The starting design was a 70-residue minibinder aimed at a DUF7718 domain-containing protein from unclassified Spirochaetota. All structures and binding outcomes here were computed rather than measured.

Target sequence: MSKRKGLIVPERDFIIFINEMTRLFVYFNYNKTELLNFVVKLEIYFMNKWTEIERYDCYHSVVHKDILNKKGEKIRTVSYPLVDQKSGVNFAINDFRENHEIYIWRFLNEKQ

Starting design: MDELERLIEEAFEKPPGSSEEFIDNAVEILKDFGFDPERAREALEEAKEYTPDGKINEEVFFLVLILISN

A model of the two together, with the target as the first chain:
């Protein structure tokens, strides 16, 4: 749904459940048909709340993935300079769909 | 007027009997709006794969519209 304020770019988000304890949160904003920014988060249900463990975004004009610890702190960033912004949304979704078990294991075994 | 919002309203006006019926109808609507039907179908089939029940909702459909736009 578009925003009425006119100066704020429209945005949308949705959830993709991989299983009962694992989901993707997808956010994007746009101007007309141009994608401006996106965020794709891998979340797990951990300690009674949905917890972000890794996220993709395209801030600073480069698609990159942040890897988080149990305190929600960024411990590593991986950059994907060859992935263009439009391709980056699907790239991120597919990475998390294919590799979530590896990323979850890493998160749970990280020291903090 | 927001043409993308009107596309969503038209594509979701009636519930489809299956995801294949939804994609067939959506491709026809997108074609009438000037999108390349082959590109539209390819993008919708990809989006179907990452939906848990294979049923594309409005938010996923809107992302597809953005991605296939020039």
């Amino acid at each position: 749904m578009s925003k009425r304020k006119g100066l704020i770019v429209p945005e949308r988000d949705f959830i993709i459940f991989i299983n009962e304890m694992t989901r993707l949160f997808v956010y994007f904003n746009y101007n007309k048909t141009e994608l401006l920014n996106f965020v794709v988060k891998l979340e797990i249900y951990f300690m009674n709340k949905w917890t972000e463990i890794e996220r993709y975004d395209c801030y600073h004009s480069v698609v990159h993935k942040d890897i988080l610890n149990k305190k929600g702190e960024k411990i590593r960033t991986v950059s994907y300079p060859l992935v263009d912004q439009k391709s980056g949304v699907n790239f991120a979704i597919n990475d998390f769909r294919e590799n979530h078990e590896i990323y979850i294991w890493r998160f749970l075994n990280e020291k903090q | 007027m927001d043409e993308l919002e009107r596309l969503i309203e038209e594509a979701f006006e009636k519930p489809p009997g299956s995801s294949e019926e939804f994609i067939d109808n959506a491709v026809e609507i997108l074609k009438d709006f000037g999108f390349d039907p082959e590109r539209a179908r390819e993008a919708l089939e990809e989006a179907k794969e990452y939906t848990p029940d294979g049923k594309i909702n409005e938010e996923v459909f809107f992302l597809v519209l953005i991605l296939i736009s020039n």

The binder's fourth helix lay across the target's strand residues Arg12, Phe14, Phe28 and Tyr30, and reached Lys86 and Val89 on a target helix. Its third helix and the following loop met the target's Ile16, Phe17, Ile93 and Arg97. This design served as the first lead, and each change was judged against the current lead.

## Position 60, alanine

The first design put alanine in place of Val60, a fourth-helix residue resting on the target's Phe14. As far as predicted binding went, this was highly detrimental. No reliable pose emerged, perhaps because a lone methyl group covered too little of the aromatic ring.

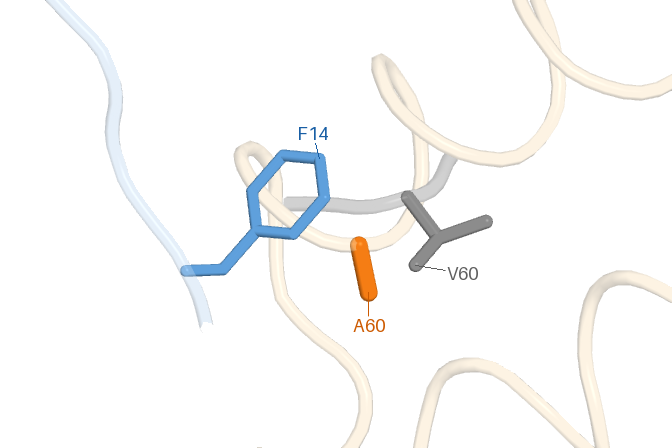
Alanine (orange) in place of Val60 (gray), beside the target's Phe14 (blue). The close-ups each come from a single predicted structure, whose polar contacts are dashed; a bond that most other predictions lack is treated as absent in the text.

## Position 69, leucine

Next came leucine in place of Ser69, in the binder's tail, which touched the target's Thr33 and made a backbone hydrogen bond to its Lys86. Upon this change, the modelled complex formed far less readily. Its placement was uncertain, and a bulky hydrocarbon may have suited this polar spot poorly.

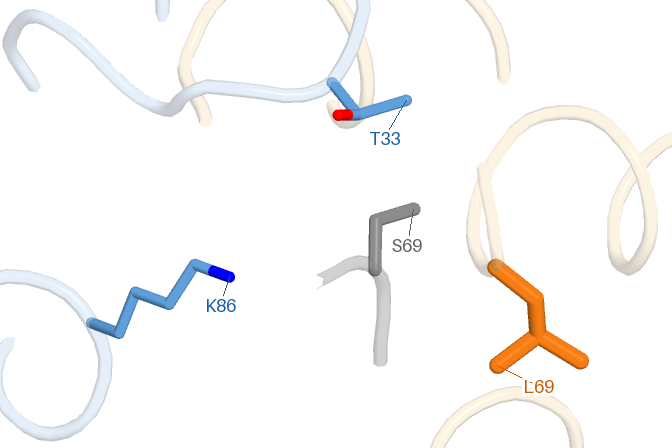
Leucine in place of Ser69, overlaid on the lead's pose near target Thr33 and Lys86.

## Position 63, valine

Valine in place of Leu63 shortened a fourth-helix side chain that sat against the target's Phe14, Phe28 and Val89. In this binder, valine sharply reduced predicted binding. There was no dependable pose, plausibly because the hydrophobic patch was left underfilled.

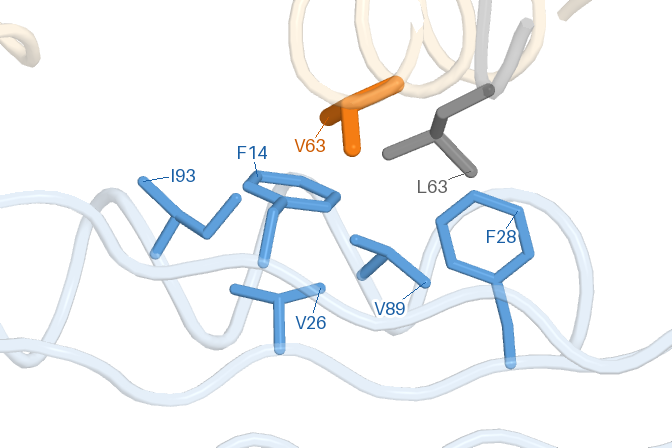
Valine in place of Leu63, with target Phe14, Phe28 and Val89.

## Position 69, threonine

Threonine in place of Ser69 added a methyl group to the residue bridging the target's Thr33 and Lys86. With it, predicted binding weakened greatly, and the binder could not be placed with confidence. A hydroxyl alone was evidently not enough, and branching may have crowded the site.

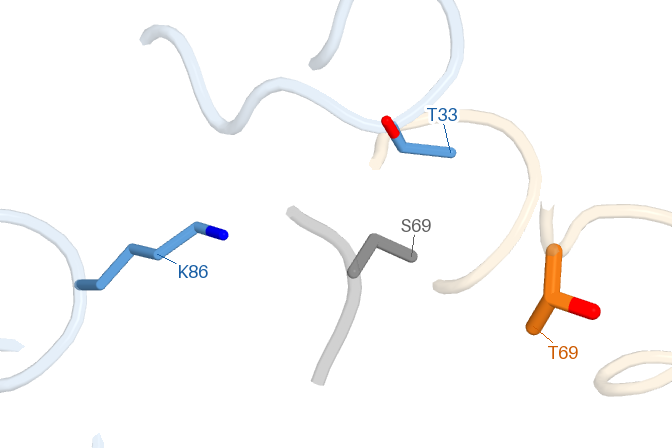
Threonine in place of Ser69, overlaid on the lead's pose near target Thr33 and Lys86.

## Position 46, lysine

Lysine in place of Glu46 reversed a third-helix charge that only grazed the target's Asn90 and Asn94. For predicted binding, this was detrimental, and the pose became uncertain. Such faint contacts explained little, though a positive charge may have been unwelcome near the target's Arg97.

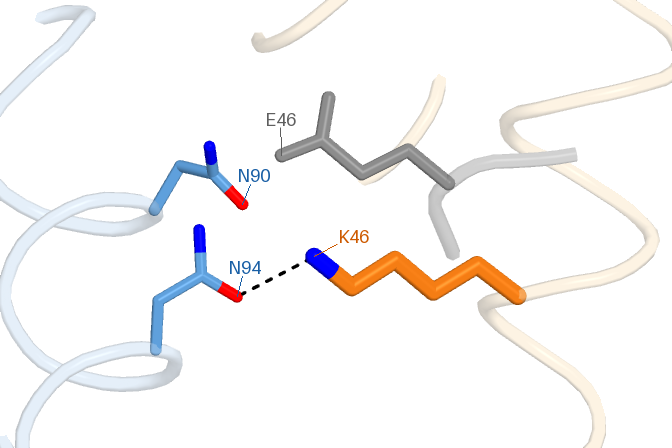
Lysine in place of Glu46, with target Asn90 and Asn94.

## Position 5, alanine

This design had alanine in place of Glu5, a first-helix residue that just brushed the target's Arg12. Upon the change, the complex was predicted to form much less readily. No trustworthy pose resulted, and the marginal original contact did not account for so large a loss.

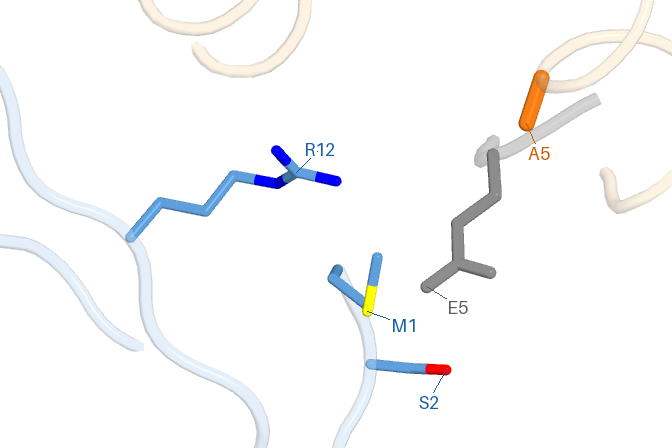
Alanine in place of Glu5, overlaid on the lead's pose with target Arg12.

## Position 62, aspartate

Aspartate in place of Phe62 removed a fourth-helix ring that leaned on the target's Arg12, Phe28 and Tyr30. In this binder, aspartate severely reduced predicted binding and left no settled pose. Any attraction to the arginine apparently could not replace the ring's broad surface.

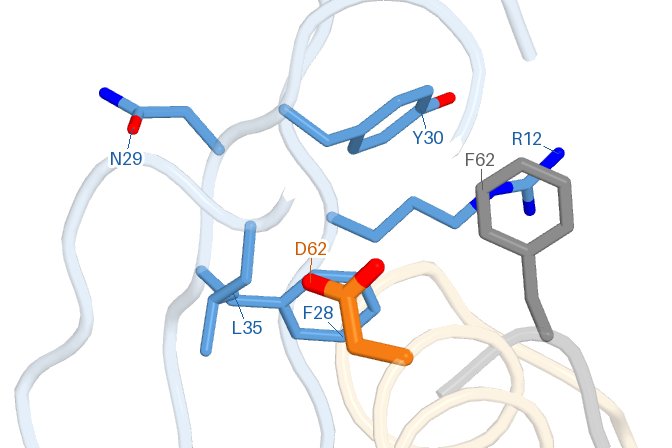
Aspartate in place of Phe62, overlaid on the lead's pose with target Arg12, Phe28 and Tyr30.

## Position 62, asparagine

Asparagine in place of Phe62 offered the target's Arg12, Phe28 and Tyr30 a neutral amide. With it, predicted binding weakened drastically, again without a reliable pose. That pointed to the missing ring, more than charge, as the problem in both designs.

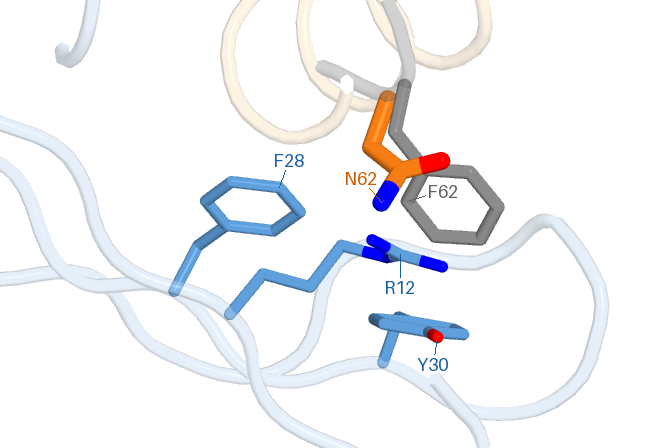
Asparagine in place of Phe62, overlaid on the lead's pose with target Arg12, Phe28 and Tyr30.

## Position 63, lysine

Lysine in place of Leu63 changed the residue facing the target's Phe14, Phe28 and Val89. As far as computed binding went, it was very detrimental. The pose was unresolved, probably because burying a charge among nonpolar side chains is costly.

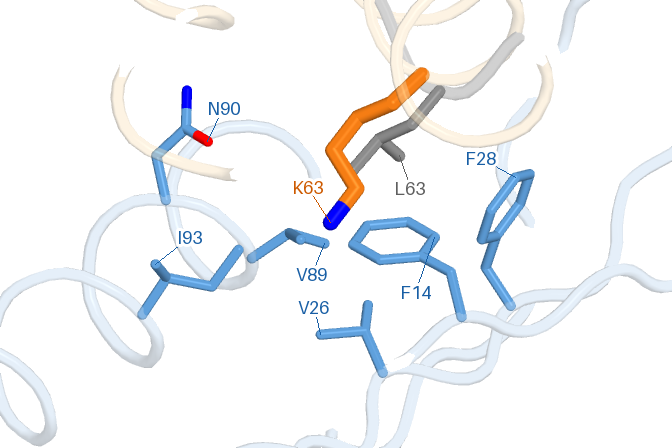
Lysine in place of Leu63, overlaid on the lead's pose with target Phe14, Phe28 and Val89.

## Position 69, proline

Proline in place of Ser69 stiffened the tail where it met the target's Thr33 and Lys86. Upon this change, the modelled complex formed less readily, though the loss was smaller than with leucine or threonine. No firm pose emerged. All three results suggested a preference for serine's small, polar side chain.

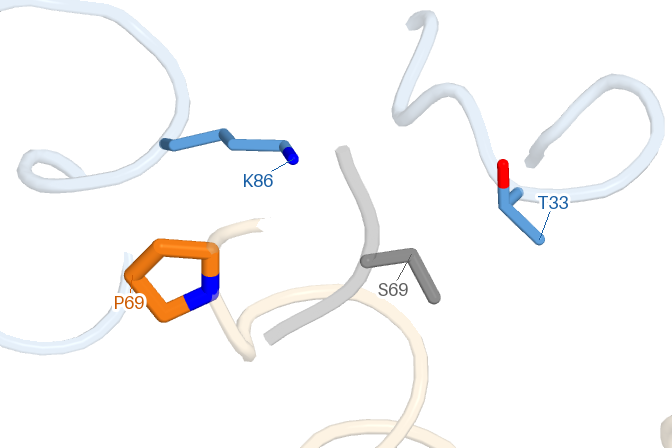
Proline in place of Ser69, overlaid on the lead's pose near target Thr33 and Lys86.

## Position 63, phenylalanine

Phenylalanine in place of Leu63 presented a ring to the target's Phe14, Phe28 and Val89. In this binder, it greatly boosted predicted binding, and the design became the current lead.

The ring kept those contacts and reached the target's Ile93, which the binder's Tyr50 gave up along with Arg97. The binder's Glu49 traded its backbone hydrogen bond to Arg97 for a salt bridge, and its Met1 met the target's Lys32 and Thr33. The likely reason for the gain was fuller coverage of a hydrophobic patch, consistent with the losses from smaller valine and charged lysine.

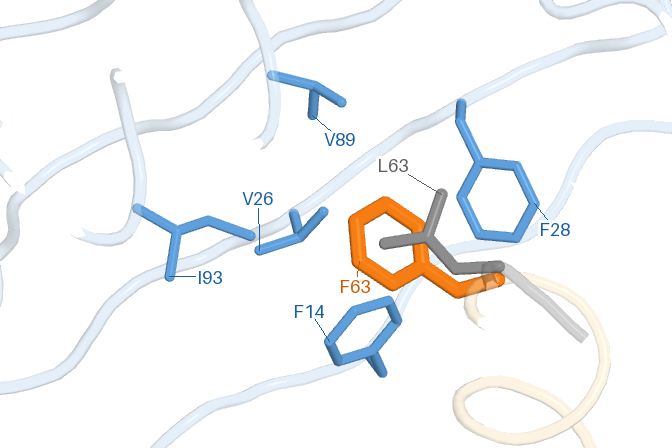
Phenylalanine in place of Leu63, with target Phe14, Phe28, Val89 and Ile93.

## Position 67, alanine

On the lead now carrying Phe63, alanine in place of Leu67 trimmed a fourth-helix residue lying against the target's Lys86. With it, predicted binding weakened steeply. The pose was unreliable, and alanine may have been too small to fill the space beside the target helix.

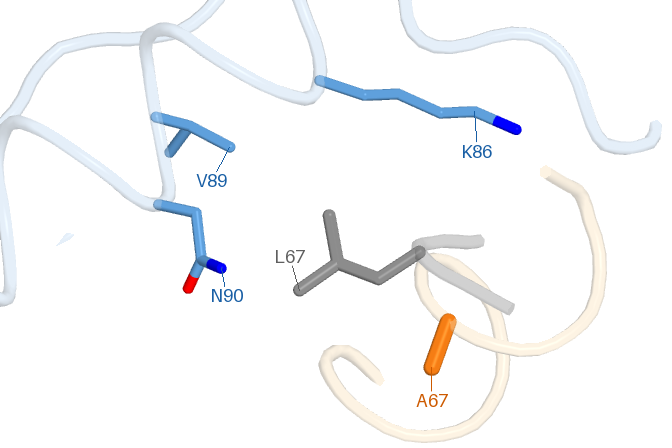
Alanine in place of Leu67, overlaid on the lead's pose with target Lys86, Val89 and Asn90.

## Position 67, phenylalanine

Phenylalanine in place of Leu67 enlarged that same neighbor of the target's Lys86. For predicted binding, it was strongly detrimental. The ring settled on the target's Asn90 instead. The binder's Asn70 gained contact with Lys86, but its Ile66 and Ser69 lost their backbone hydrogen bonds to that lysine. Extra bulk seemed to displace the end of the helix, making leucine the best fit of the three sizes.

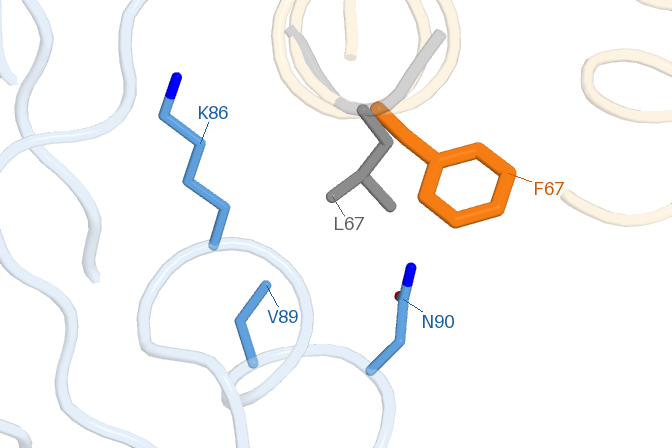
Phenylalanine in place of Leu67, with target Lys86, Val89 and Asn90.

## Position 5, leucine

Leucine in place of Glu5 replaced a residue that, in the current lead, only skimmed the target's Tyr30. Upon this change, the modelled complex formed about as readily, and the lead stayed as it was. Leucine made no lasting target contact, and the binder's Leu67 slipped off the target's Lys86. The acid thus looked dispensable here, leaving alanine's effect on the starting design unexplained.

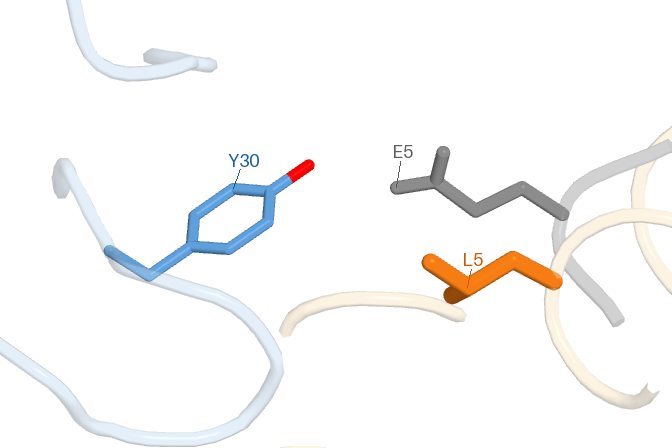
Leucine in place of Glu5, with target Tyr30.

## Position 50, histidine

Histidine in place of Tyr50 altered a third-helix residue then resting on the target's Phe14 and Ile16. In this binder, histidine heavily reduced predicted binding. No dependable pose was found, and the smaller, more polar ring probably covered these nonpolar residues poorly.

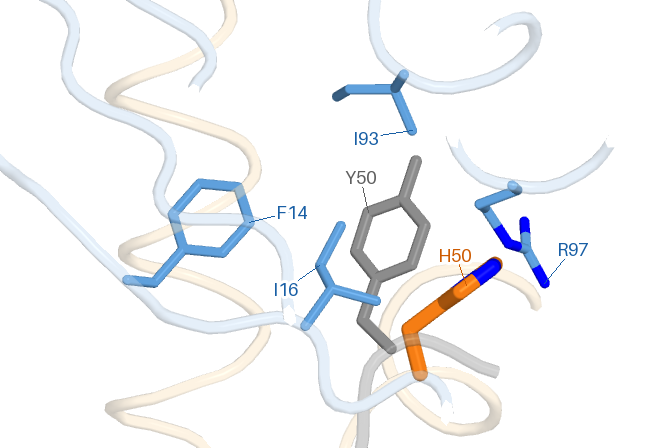
Histidine in place of Tyr50, overlaid on the lead's pose with target Phe14 and Ile16.

## Position 62, tyrosine

Tyrosine in place of Phe62 added a hydroxyl to a ring that now lay against only the target's Arg12. With it, predicted binding improved, and the change was kept.

Tyrosine stayed on Arg12. The binder's Glu46 gained a salt bridge to the target's Arg97, while its Glu58 lost one to Arg12 and its Leu67 left Lys86. Keeping a ring against arginine's flat, charged group probably set tyrosine apart from aspartate and asparagine, but the contacts did not clearly explain its edge over phenylalanine.

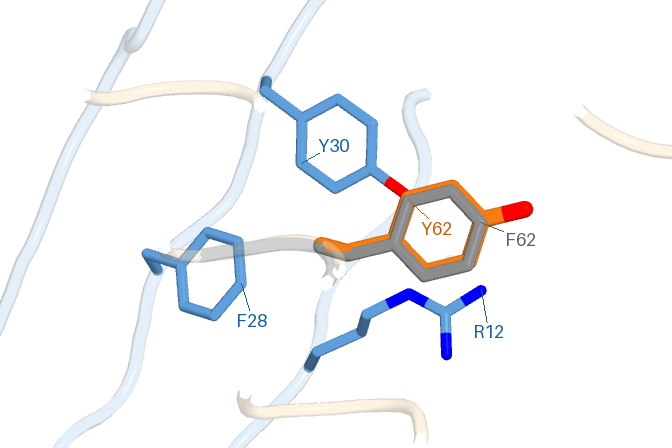
Tyrosine in place of Phe62, with target Arg12, Phe28 and Tyr30.

## The resulting design

The best design carried phenylalanine in place of Leu63 and tyrosine in place of Phe62. It was predicted to bind far better than the start, with a confidently modelled interface.

Final design: MDELERLIEEAFEKPPGSSEEFIDNAVEILKDFGFDPERAREALEEAKEYTPDGKINEEVFYFVLILISN

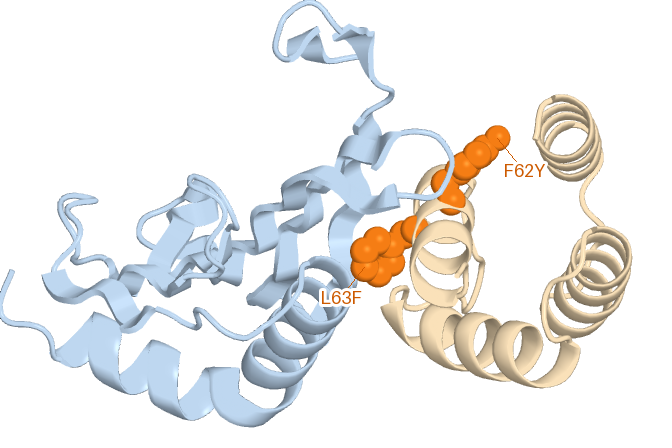
The whole final complex, with the target pale blue, the binder pale orange and the changed side chains as orange spheres.

## What the target wanted

The predictions favored covering the target's hydrophobic patch of Phe14, Phe28, Val89 and Ile93 with phenylalanine at binder position 63. The binder's Val60 and Tyr50 added cover on Phe14, and its Ile66, never varied, lay on the target's Tyr30, Thr33 and Leu35. Position 62 did best with an aromatic ring, preferably tyrosine, against the target's Arg12.

Around this core, the favored design paired acids with target arginines: Glu59 with Arg12, and Glu46 and Glu49 with Arg97. Near the target's Lys86, it kept leucine at position 67 and serine at 69, the latter hydrogen bonding to both Lys86 and the backbone of the target's Thr33.

The predictions argued against smaller or more polar side chains at binder positions 50, 60 and 63, against losing the ring at 62, and against lysine at 46. They also disfavored resizing Leu67, replacing Ser69 and, for unclear reasons, alanine at position 5.